# A nanobody against an HNH motif protein, substitution by substitution

The target is an HNH endonuclease signature motif containing protein from Actinomycetes, possibly a single domain of it. The binder is a 120-residue nanobody.

Target sequence: MEFAPPQGHGRALVRVRRGQRQFREHLLAEQGQVCAFSGPAPERVLEAGHLYSYAQLGTHLRHGGLMLRRDIHRLFDDGMLSVSPSRLSVDVAPELARYPQYGRLHGQELHLRLRSEQVDWLAQHWQEHRATPM

Starting nanobody: EVQLVESGGGLVQAGGSLRLSCAASGFTFEIIMMTWYRQAPGKEREWVAAILRSGSIRYADSVKGRFTISRDNSKNTVYLQMNSLKPEDTAVYYCNVLSDDPSGRALSYWGQGTQVTVSS

Backbone model:
Amino acid sequence: MEFAPPQGHGRALVRVRRGQRQFREHLLAEQGQVCAFSGPAPERVLEAGHLYSYAQLGTHLRHGGLMLRRDIHRLFDDGMLSVSPSRLSVDVAPELARYPQYGRLHGQELHLRLRSEQVDWLAQHWQEHRATPM
Amino acid sequence: EVQLVESGGGLVQAGGSLRLSCAASGFTFEIIMMTWYRQAPGKEREWVAAILRSGSIRYADSVKGRFTISRDNSKNTVYLQMNSLKPEDTAVYYCNVLSDDPSGRALSYWGQGTQVTVSS
Repeated sequence: MEFAPPQGHGRALVRVRRGQRQFREHLLAEQGQVCAFSGPAPERVLEAGHLYSYAQLGTHLRHGGLMLRRDIHRLFDDGMLSVSPSRLSVDVAPELARYPQYGRLHGQELHLRLRSEQVDWLAQHWQEHRATPM
Repeated sequence: EVQLVESGGGLVQAGGSLRLSCAASGFTFEIIMMTWYRQAPGKEREWVAAILRSGSIRYADSVKGRFTISRDNSKNTVYLQMNSLKPEDTAVYYCNVLSDDPSGRALSYWGQGTQVTVSS
């Protein structure tokens, strides 16, 4: 299931903006003002983070995201923070773990109960960022 | 020993079809996901299609409606049926398996790749 852009044939930019807002609103409603990795945070610093490459899929999926603190979101997109598909817990890259504010997250449970689709996307994120490339 | 055996690549005219297969063996832990990737000359490797242990299937936008991934769980074999092939589908196609691991670090295994060439 995915969030549809507006019905009209407006410019692609307008469609993207509306779909992004609906995506964020859905995640906030479902997950609250809580970073999935670090816990409660003010809405101003929370972003709706895609669990997949938006550039490759071109759409906003209802269960394809997590609410993330801005710094956490960047680190997740870079693969420095991830979720172990085996344990379903936060996995902090060794390079990041030396910073106590991030290293403390390693091994912790996420601050929401994951849906099966989210688990699947997190496995794909792990494959893309943390599994050894060829 | 873990083994991934790929087959089905080749040369085909635009509009044609090919079926790739990848047989996975030697895994002692659960297979989380089986994925097809491709890499064209001078481009980064890109994700094409995946099938997860739940049965969920994912496709990249560029192949939706033309490619179909499927799996035979009894043999840990994944297939990629590629229809309506276009010259831009020309690439080396790689099979990937993401397998569980007791340490909590799922491990990725790669095949050697199979060349798909689509002539205009």

Numbering is sequential along each chain and follows no antibody scheme. The site centres on a helical stretch of the target around D120 to R130, which meets the nanobody's CDR loops and framework. Beside it, target S84 to D91 faces mainly CDR3.

All structures and outcomes here are computed predictions, and none comes from an experiment. Each step is made from, and compared with, the best design so far.

## Step 1: I32V and L98P

We change I to V at position 32 in CDR1 and L to P at position 98 in CDR3. I32 rests against target P85, and L98 against target A123 and W126. The variant scores far below the start and has no reliable pose. Proline may distort CDR3, but its effect cannot be separated from the valine's.

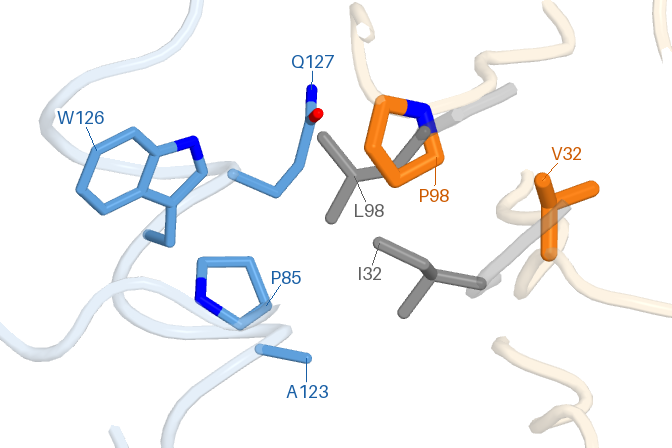
L98P and I32V overlaid on the earlier pose near target P85, A123, W126 and Q127, with old side chains gray, new ones orange and target residues blue. In every panel, a dashed line is a polar contact in that particular model; the description keeps to bonds found in a majority of the models.

## Step 2: L98Q and S108V

Next come L to Q at position 98 and S to V at position 108, both in CDR3. The leucine lies on target A123 and W126, while the serine hydrogen-bonds to target Q127 and touches A131. By the score, this pair is far inferior, again with no dependable placement. A polar group on a hydrophobic patch or the missing hydroxyl could be responsible.

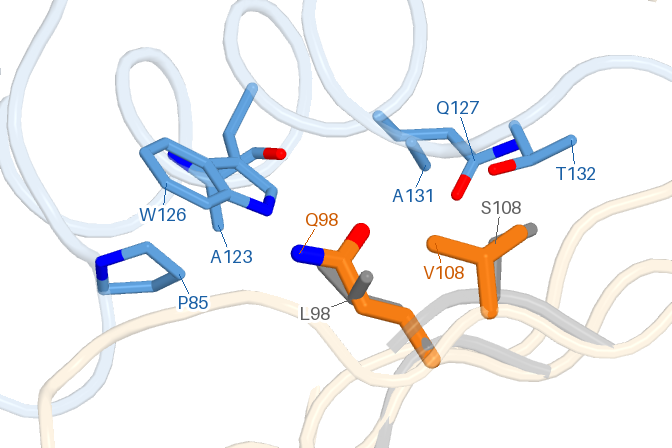
L98Q and S108V overlaid on the earlier pose, near target A123, W126, Q127 and A131.

## Step 3: R105T

The substitution is R to T at position 105 in CDR3. The arginine forms a salt bridge with target D91 and lies against W126, close to the like charge of R130. The score is essentially unchanged, and we keep the start. Threonine only grazes target S86, R87 and W126, and nanobody W47 leaves target L57. Perhaps relief from repulsion offsets the lost bridge.

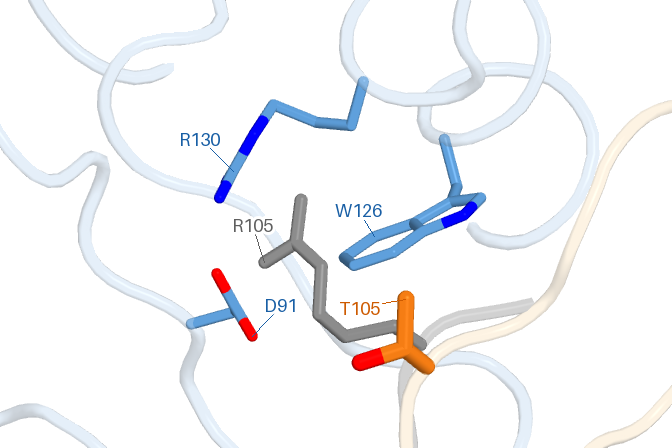
R105T with target D91, W126 and R130.

## Step 4: S103D

We try S to D at position 103, where CDR3 makes a backbone hydrogen bond to target R87. This scores level with the start, which stays. Aspartate hardly reaches R87, so the opposite charges yield no salt bridge, and the backbone bond appears dispensable here.

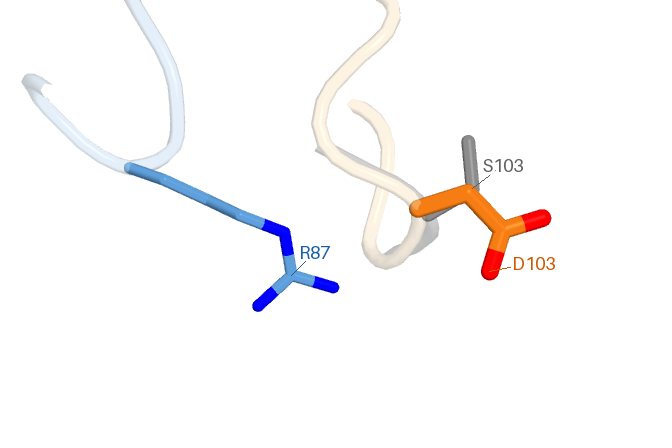
S103D beside target R87.

## Step 5: S103N

The same serine, backbone-bonded to target R87, undergoes S to N at position 103. The score holds steady, and the substitution is not kept. Asparagine preserves the bond, as one might expect of a main-chain contact.

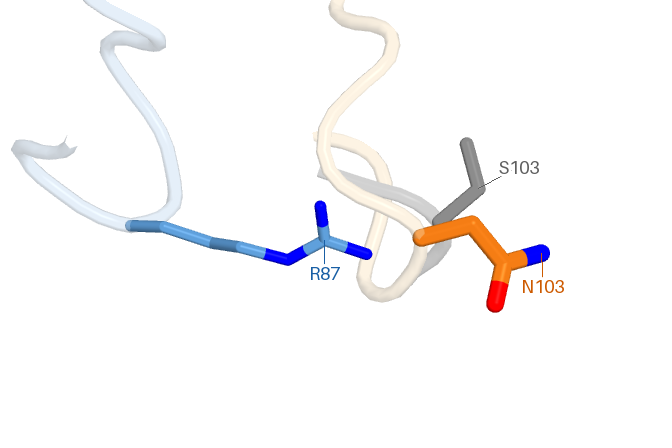
S103N beside target R87.

## Step 6: S56F

In CDR2, S to F at position 56 replaces a hydrogen-bond partner of target D120. The result scores below the start. Phenylalanine merely leans on D120, and nanobody R58 loses its salt bridge to that residue. An aromatic ring is probably a poor replacement for a donor beside a carboxylate.

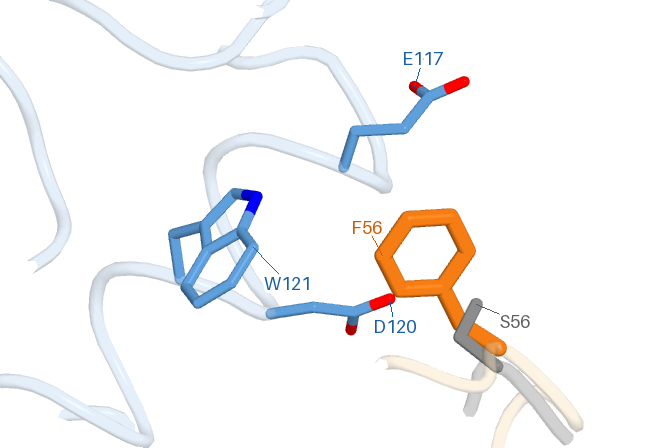
S56F with target E117, D120 and W121.

## Step 7: G104N

Here it is G to N at position 104, whose backbone hydrogen-bonds to target S84. The two designs score about alike, so the start remains. Asparagine bonds through its backbone to target S86 and R87 instead and rests against R87, apparently an even trade.

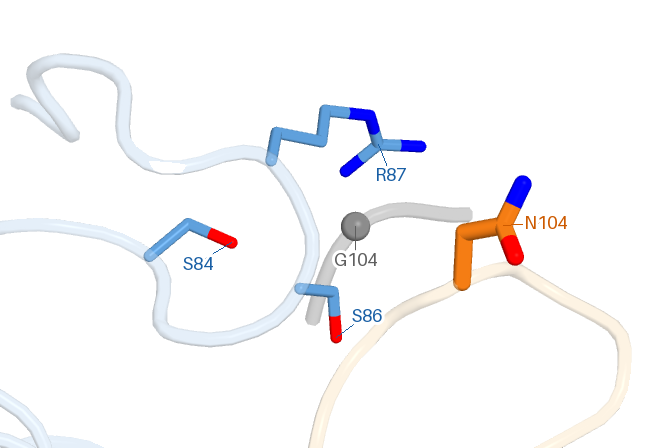
G104N with target S84, S86 and R87.

## Step 8: A106P

We make A to P at position 106 in CDR3. The alanine sits against target P85 and W126, with a backbone hydrogen bond to the latter. This variant scores far above the start and becomes the best design so far.

Proline keeps those contacts, and framework Y37 gains a hydrogen bond to target Q127. The local contacts alone do not explain so large a gain. Plausibly the ring stiffens CDR3 in a shape that already fits, while offering nonpolar surface to the target's proline and tryptophan.

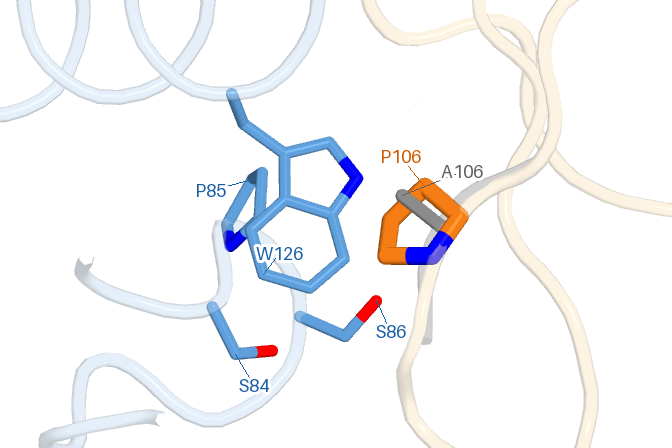
A106P with target S84, P85, S86 and W126.

## Step 9: L52F

With P106 carried forward, we try L to F at position 52, a CDR2 residue lying against target D120. The score barely moves, and leucine stays. The ring also reaches target W121, and nanobody L98 picks up target A123 and Q127. However, nanobody R58 loses its bridge to target D120, and W47 its hydrogen bond to target Q56. Gains and losses seem to cancel.

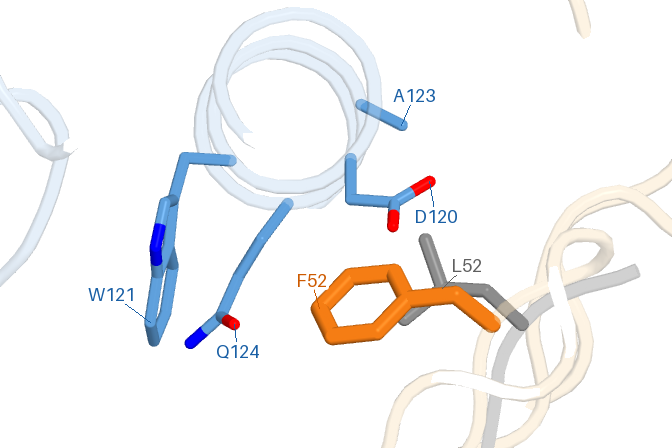
L52F with target D120, W121, A123 and Q124.

## Step 10: S54G and G104A

This step pairs S to G at position 54 with G to A at position 104. The serine hydrogen-bonds to target D120, and the glycine backbone to target S84. The pair is far inferior by the score. Neither new residue holds a steady contact, and the pose shifts, taking nanobody Y37 off target E128. Since position 104 tolerated asparagine, I suspect the lost hydroxyl, though neither substitution is isolated.

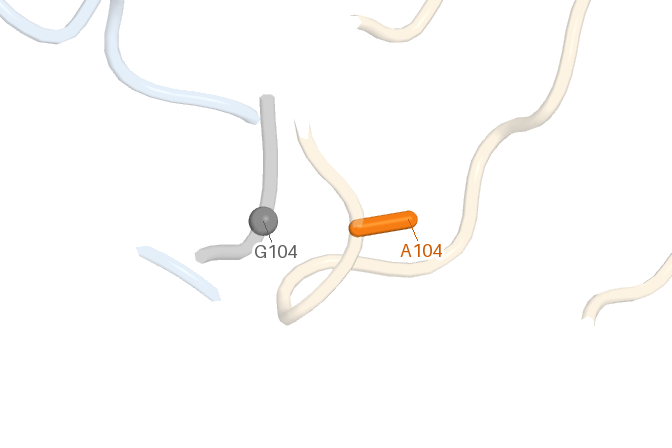
G104A with the old binder overlaid on the new pose and no target residue near enough to draw.

## Step 11: R105E

R to E at position 105 reverses the charge of the residue that bridges to target D91 and lies on W126. It scores far below the best design so far. Glutamate finds a salt bridge with target R87 but sits near the negative D91. Nanobody P106 loses its backbone bond to target W126, and Y37 lets go of target E128. Given that neutral threonine was tolerated earlier, repulsion is a likelier cause than the missing D91 bridge alone.

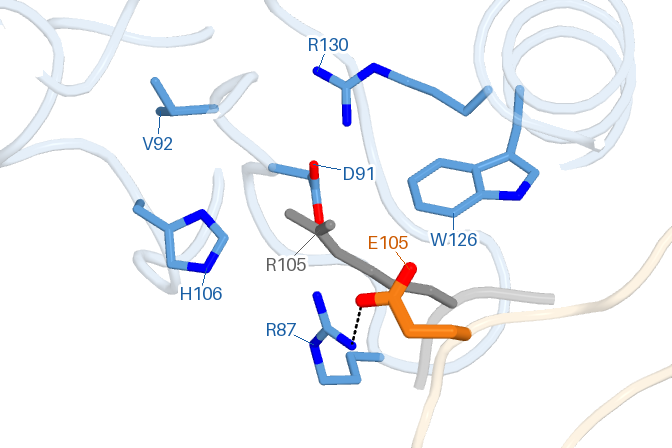
R105E with target R87, D91, W126 and R130.

## Step 12: S108I

Now S to I at position 108 replaces the serine that hydrogen-bonds to target Q127. By the score, the variant is far inferior. Isoleucine presses against target Q127 and R130 and makes a backbone bond to T132, while nanobody Y37 stops packing against target E128. A branched hydrophobe may crowd this polar spot, despite its added contacts.

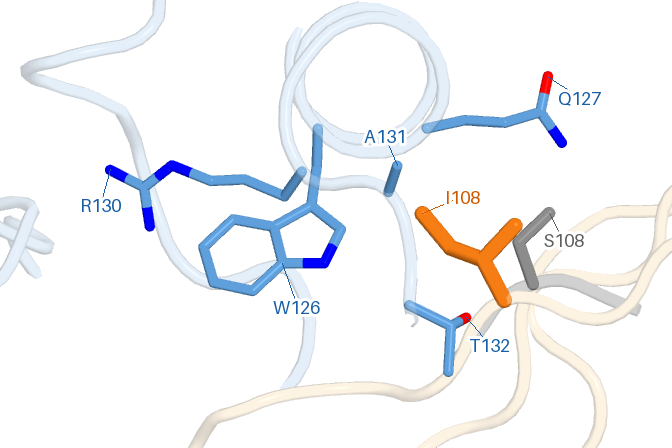
S108I with target Q127, R130, A131 and T132.

## Step 13: L98Q

We make L to Q at position 98 on its own, replacing the leucine on target W126. This scores far below the best design so far, and no trustworthy pose emerges. The tryptophan probably needs a nonpolar partner here, and this substitution could by itself account for step 2.

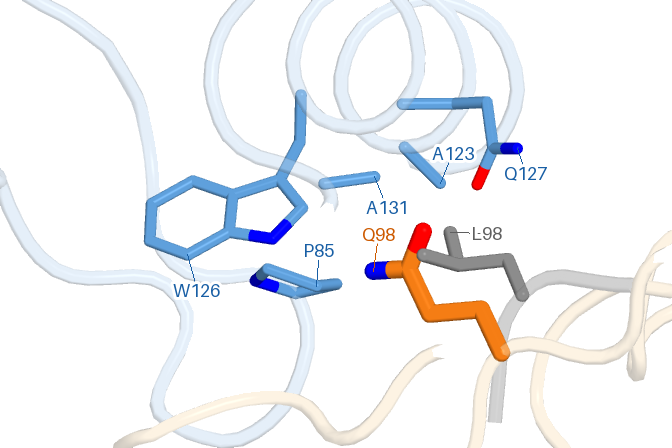
L98Q with target P85, A123, W126, Q127 and A131.

## Step 14: R105I and S108N

R to I at position 105 comes with S to N at position 108. The arginine engages target D91 and W126, and the serine target Q127. Together they score far below the best design so far. Isoleucine just brushes W126, while asparagine bonds to the Q127 backbone and touches target A131. Nanobody Y37 loses its hydrogen bond to target E128. Either substitution could be at fault.

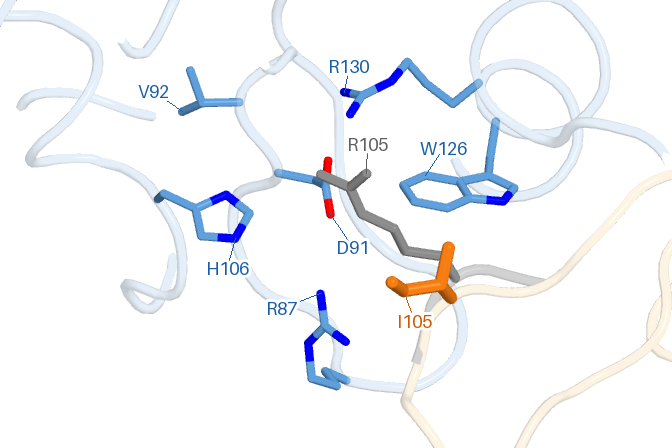
R105I with target R87, D91, W126 and R130.

## Step 15: S56N and R58N

In CDR2 we combine S to N at position 56 with R to N at position 58. The serine hydrogen-bonds to target D120, and the arginine bridges to D120 and lies on W121. The pair is superior by the score and becomes the best design so far.

N56 hydrogen-bonds to both target S116 and D120. N58 keeps W121 and bonds to target Q124. Nanobody W47 trades target Q124 for W121, and N96 loses its bond to target Q127. The amides seem to spread hydrogen bonding along the helix, outweighing the salt bridge, but the credit belongs to the pair.

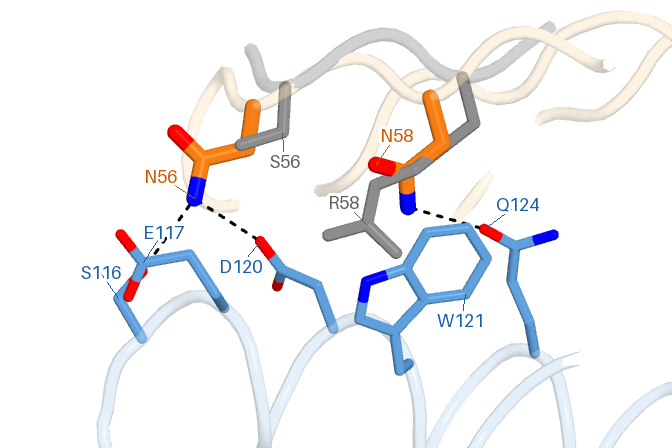
S56N and R58N with target S116, D120, W121 and Q124.

## Step 16: S103V

Carrying both asparagines and P106, we try S to V at position 103, the backbone partner of target R87. The variant scores below the best design so far. Valine scarcely meets R87, and nanobody G104 and R53 lose their bonds to target S84 and P85. Aspartate gave up the R87 bond without penalty, so the likelier problem is valine's branching disturbing the loop.

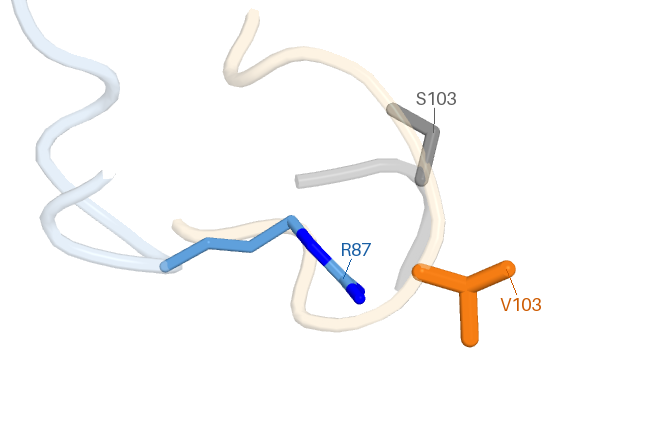
S103V near target R87, with the old binder overlaid on the new pose.

## Step 17: R105E

We make R to E at position 105 in this background, where the arginine contacts target D91 and W126 and also bonds to the V92 backbone. The result is far inferior by the score and cannot be placed with confidence. Repulsion from D91 is again a reasonable inference.

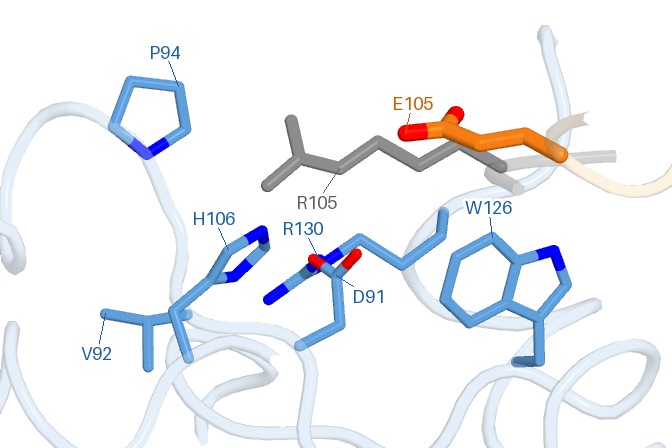
R105E with target D91, V92, W126 and R130.

## Step 18: L52F and R105E

L to F at position 52 joins R to E at position 105. The leucine touches target D120, and the arginine target D91, V92 and W126. This scores below the best design so far, though less severely than glutamate alone. F52 stays on D120, while E105 bonds to target S84 and rests on W126, still near D91. The contacts do not explain why phenylalanine softens the loss.

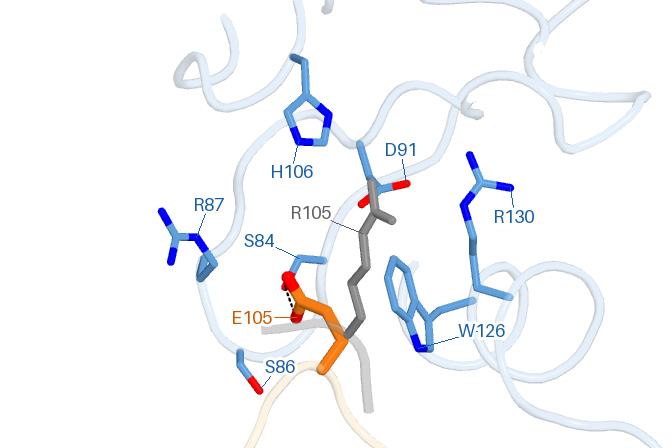
R105E with target S84, R87, D91 and W126.

## The best design

The overall best is the step 15 design, carrying S56N, R58N and A106P. It scores far above the start, with a confidently predicted interface.

Final nanobody: EVQLVESGGGLVQAGGSLRLSCAASGFTFEIIMMTWYRQAPGKEREWVAAILRSGNINYADSVKGRFTISRDNSKNTVYLQMNSLKPEDTAVYYCNVLSDDPSGRPLSYWGQGTQVTVSS

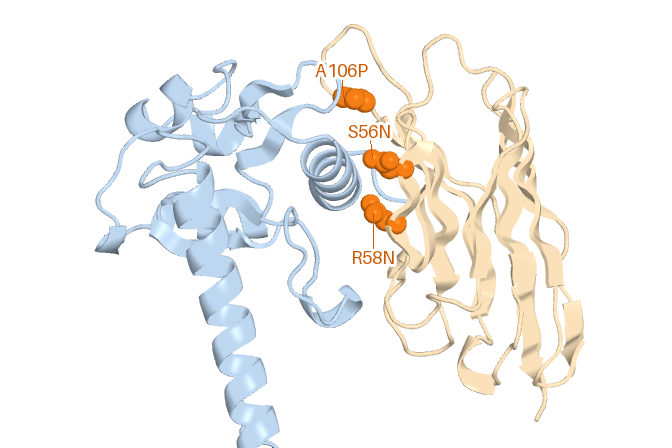
The whole final complex, with the target pale blue, the nanobody pale orange and the changed side chains as orange spheres.

## What this target wants

The predictions favor nonpolar CDR3 side chains around target W126: leucine at nanobody position 98, and proline at 106, which also meets target P85. Along target S116 to Q124, they favor compact hydrogen-bonding residues in CDR2, namely serine at 54 and asparagines together at 56 and 58. Serine at 108 is best left alone. Framework Y37 on target Q127 and E128 also looks worth preserving, since its hold on E128 weakens in several low-scoring variants.

Nanobody position 105 favors arginine facing target D91, although threonine is tolerated in the starting design. Position 103 accepts small polar residues, 104 glycine or asparagine, and 52 leucine or phenylalanine. The predictions argue against glutamate at 105, glutamine at 98, phenylalanine at 56, and branched hydrophobes at 103 or 108.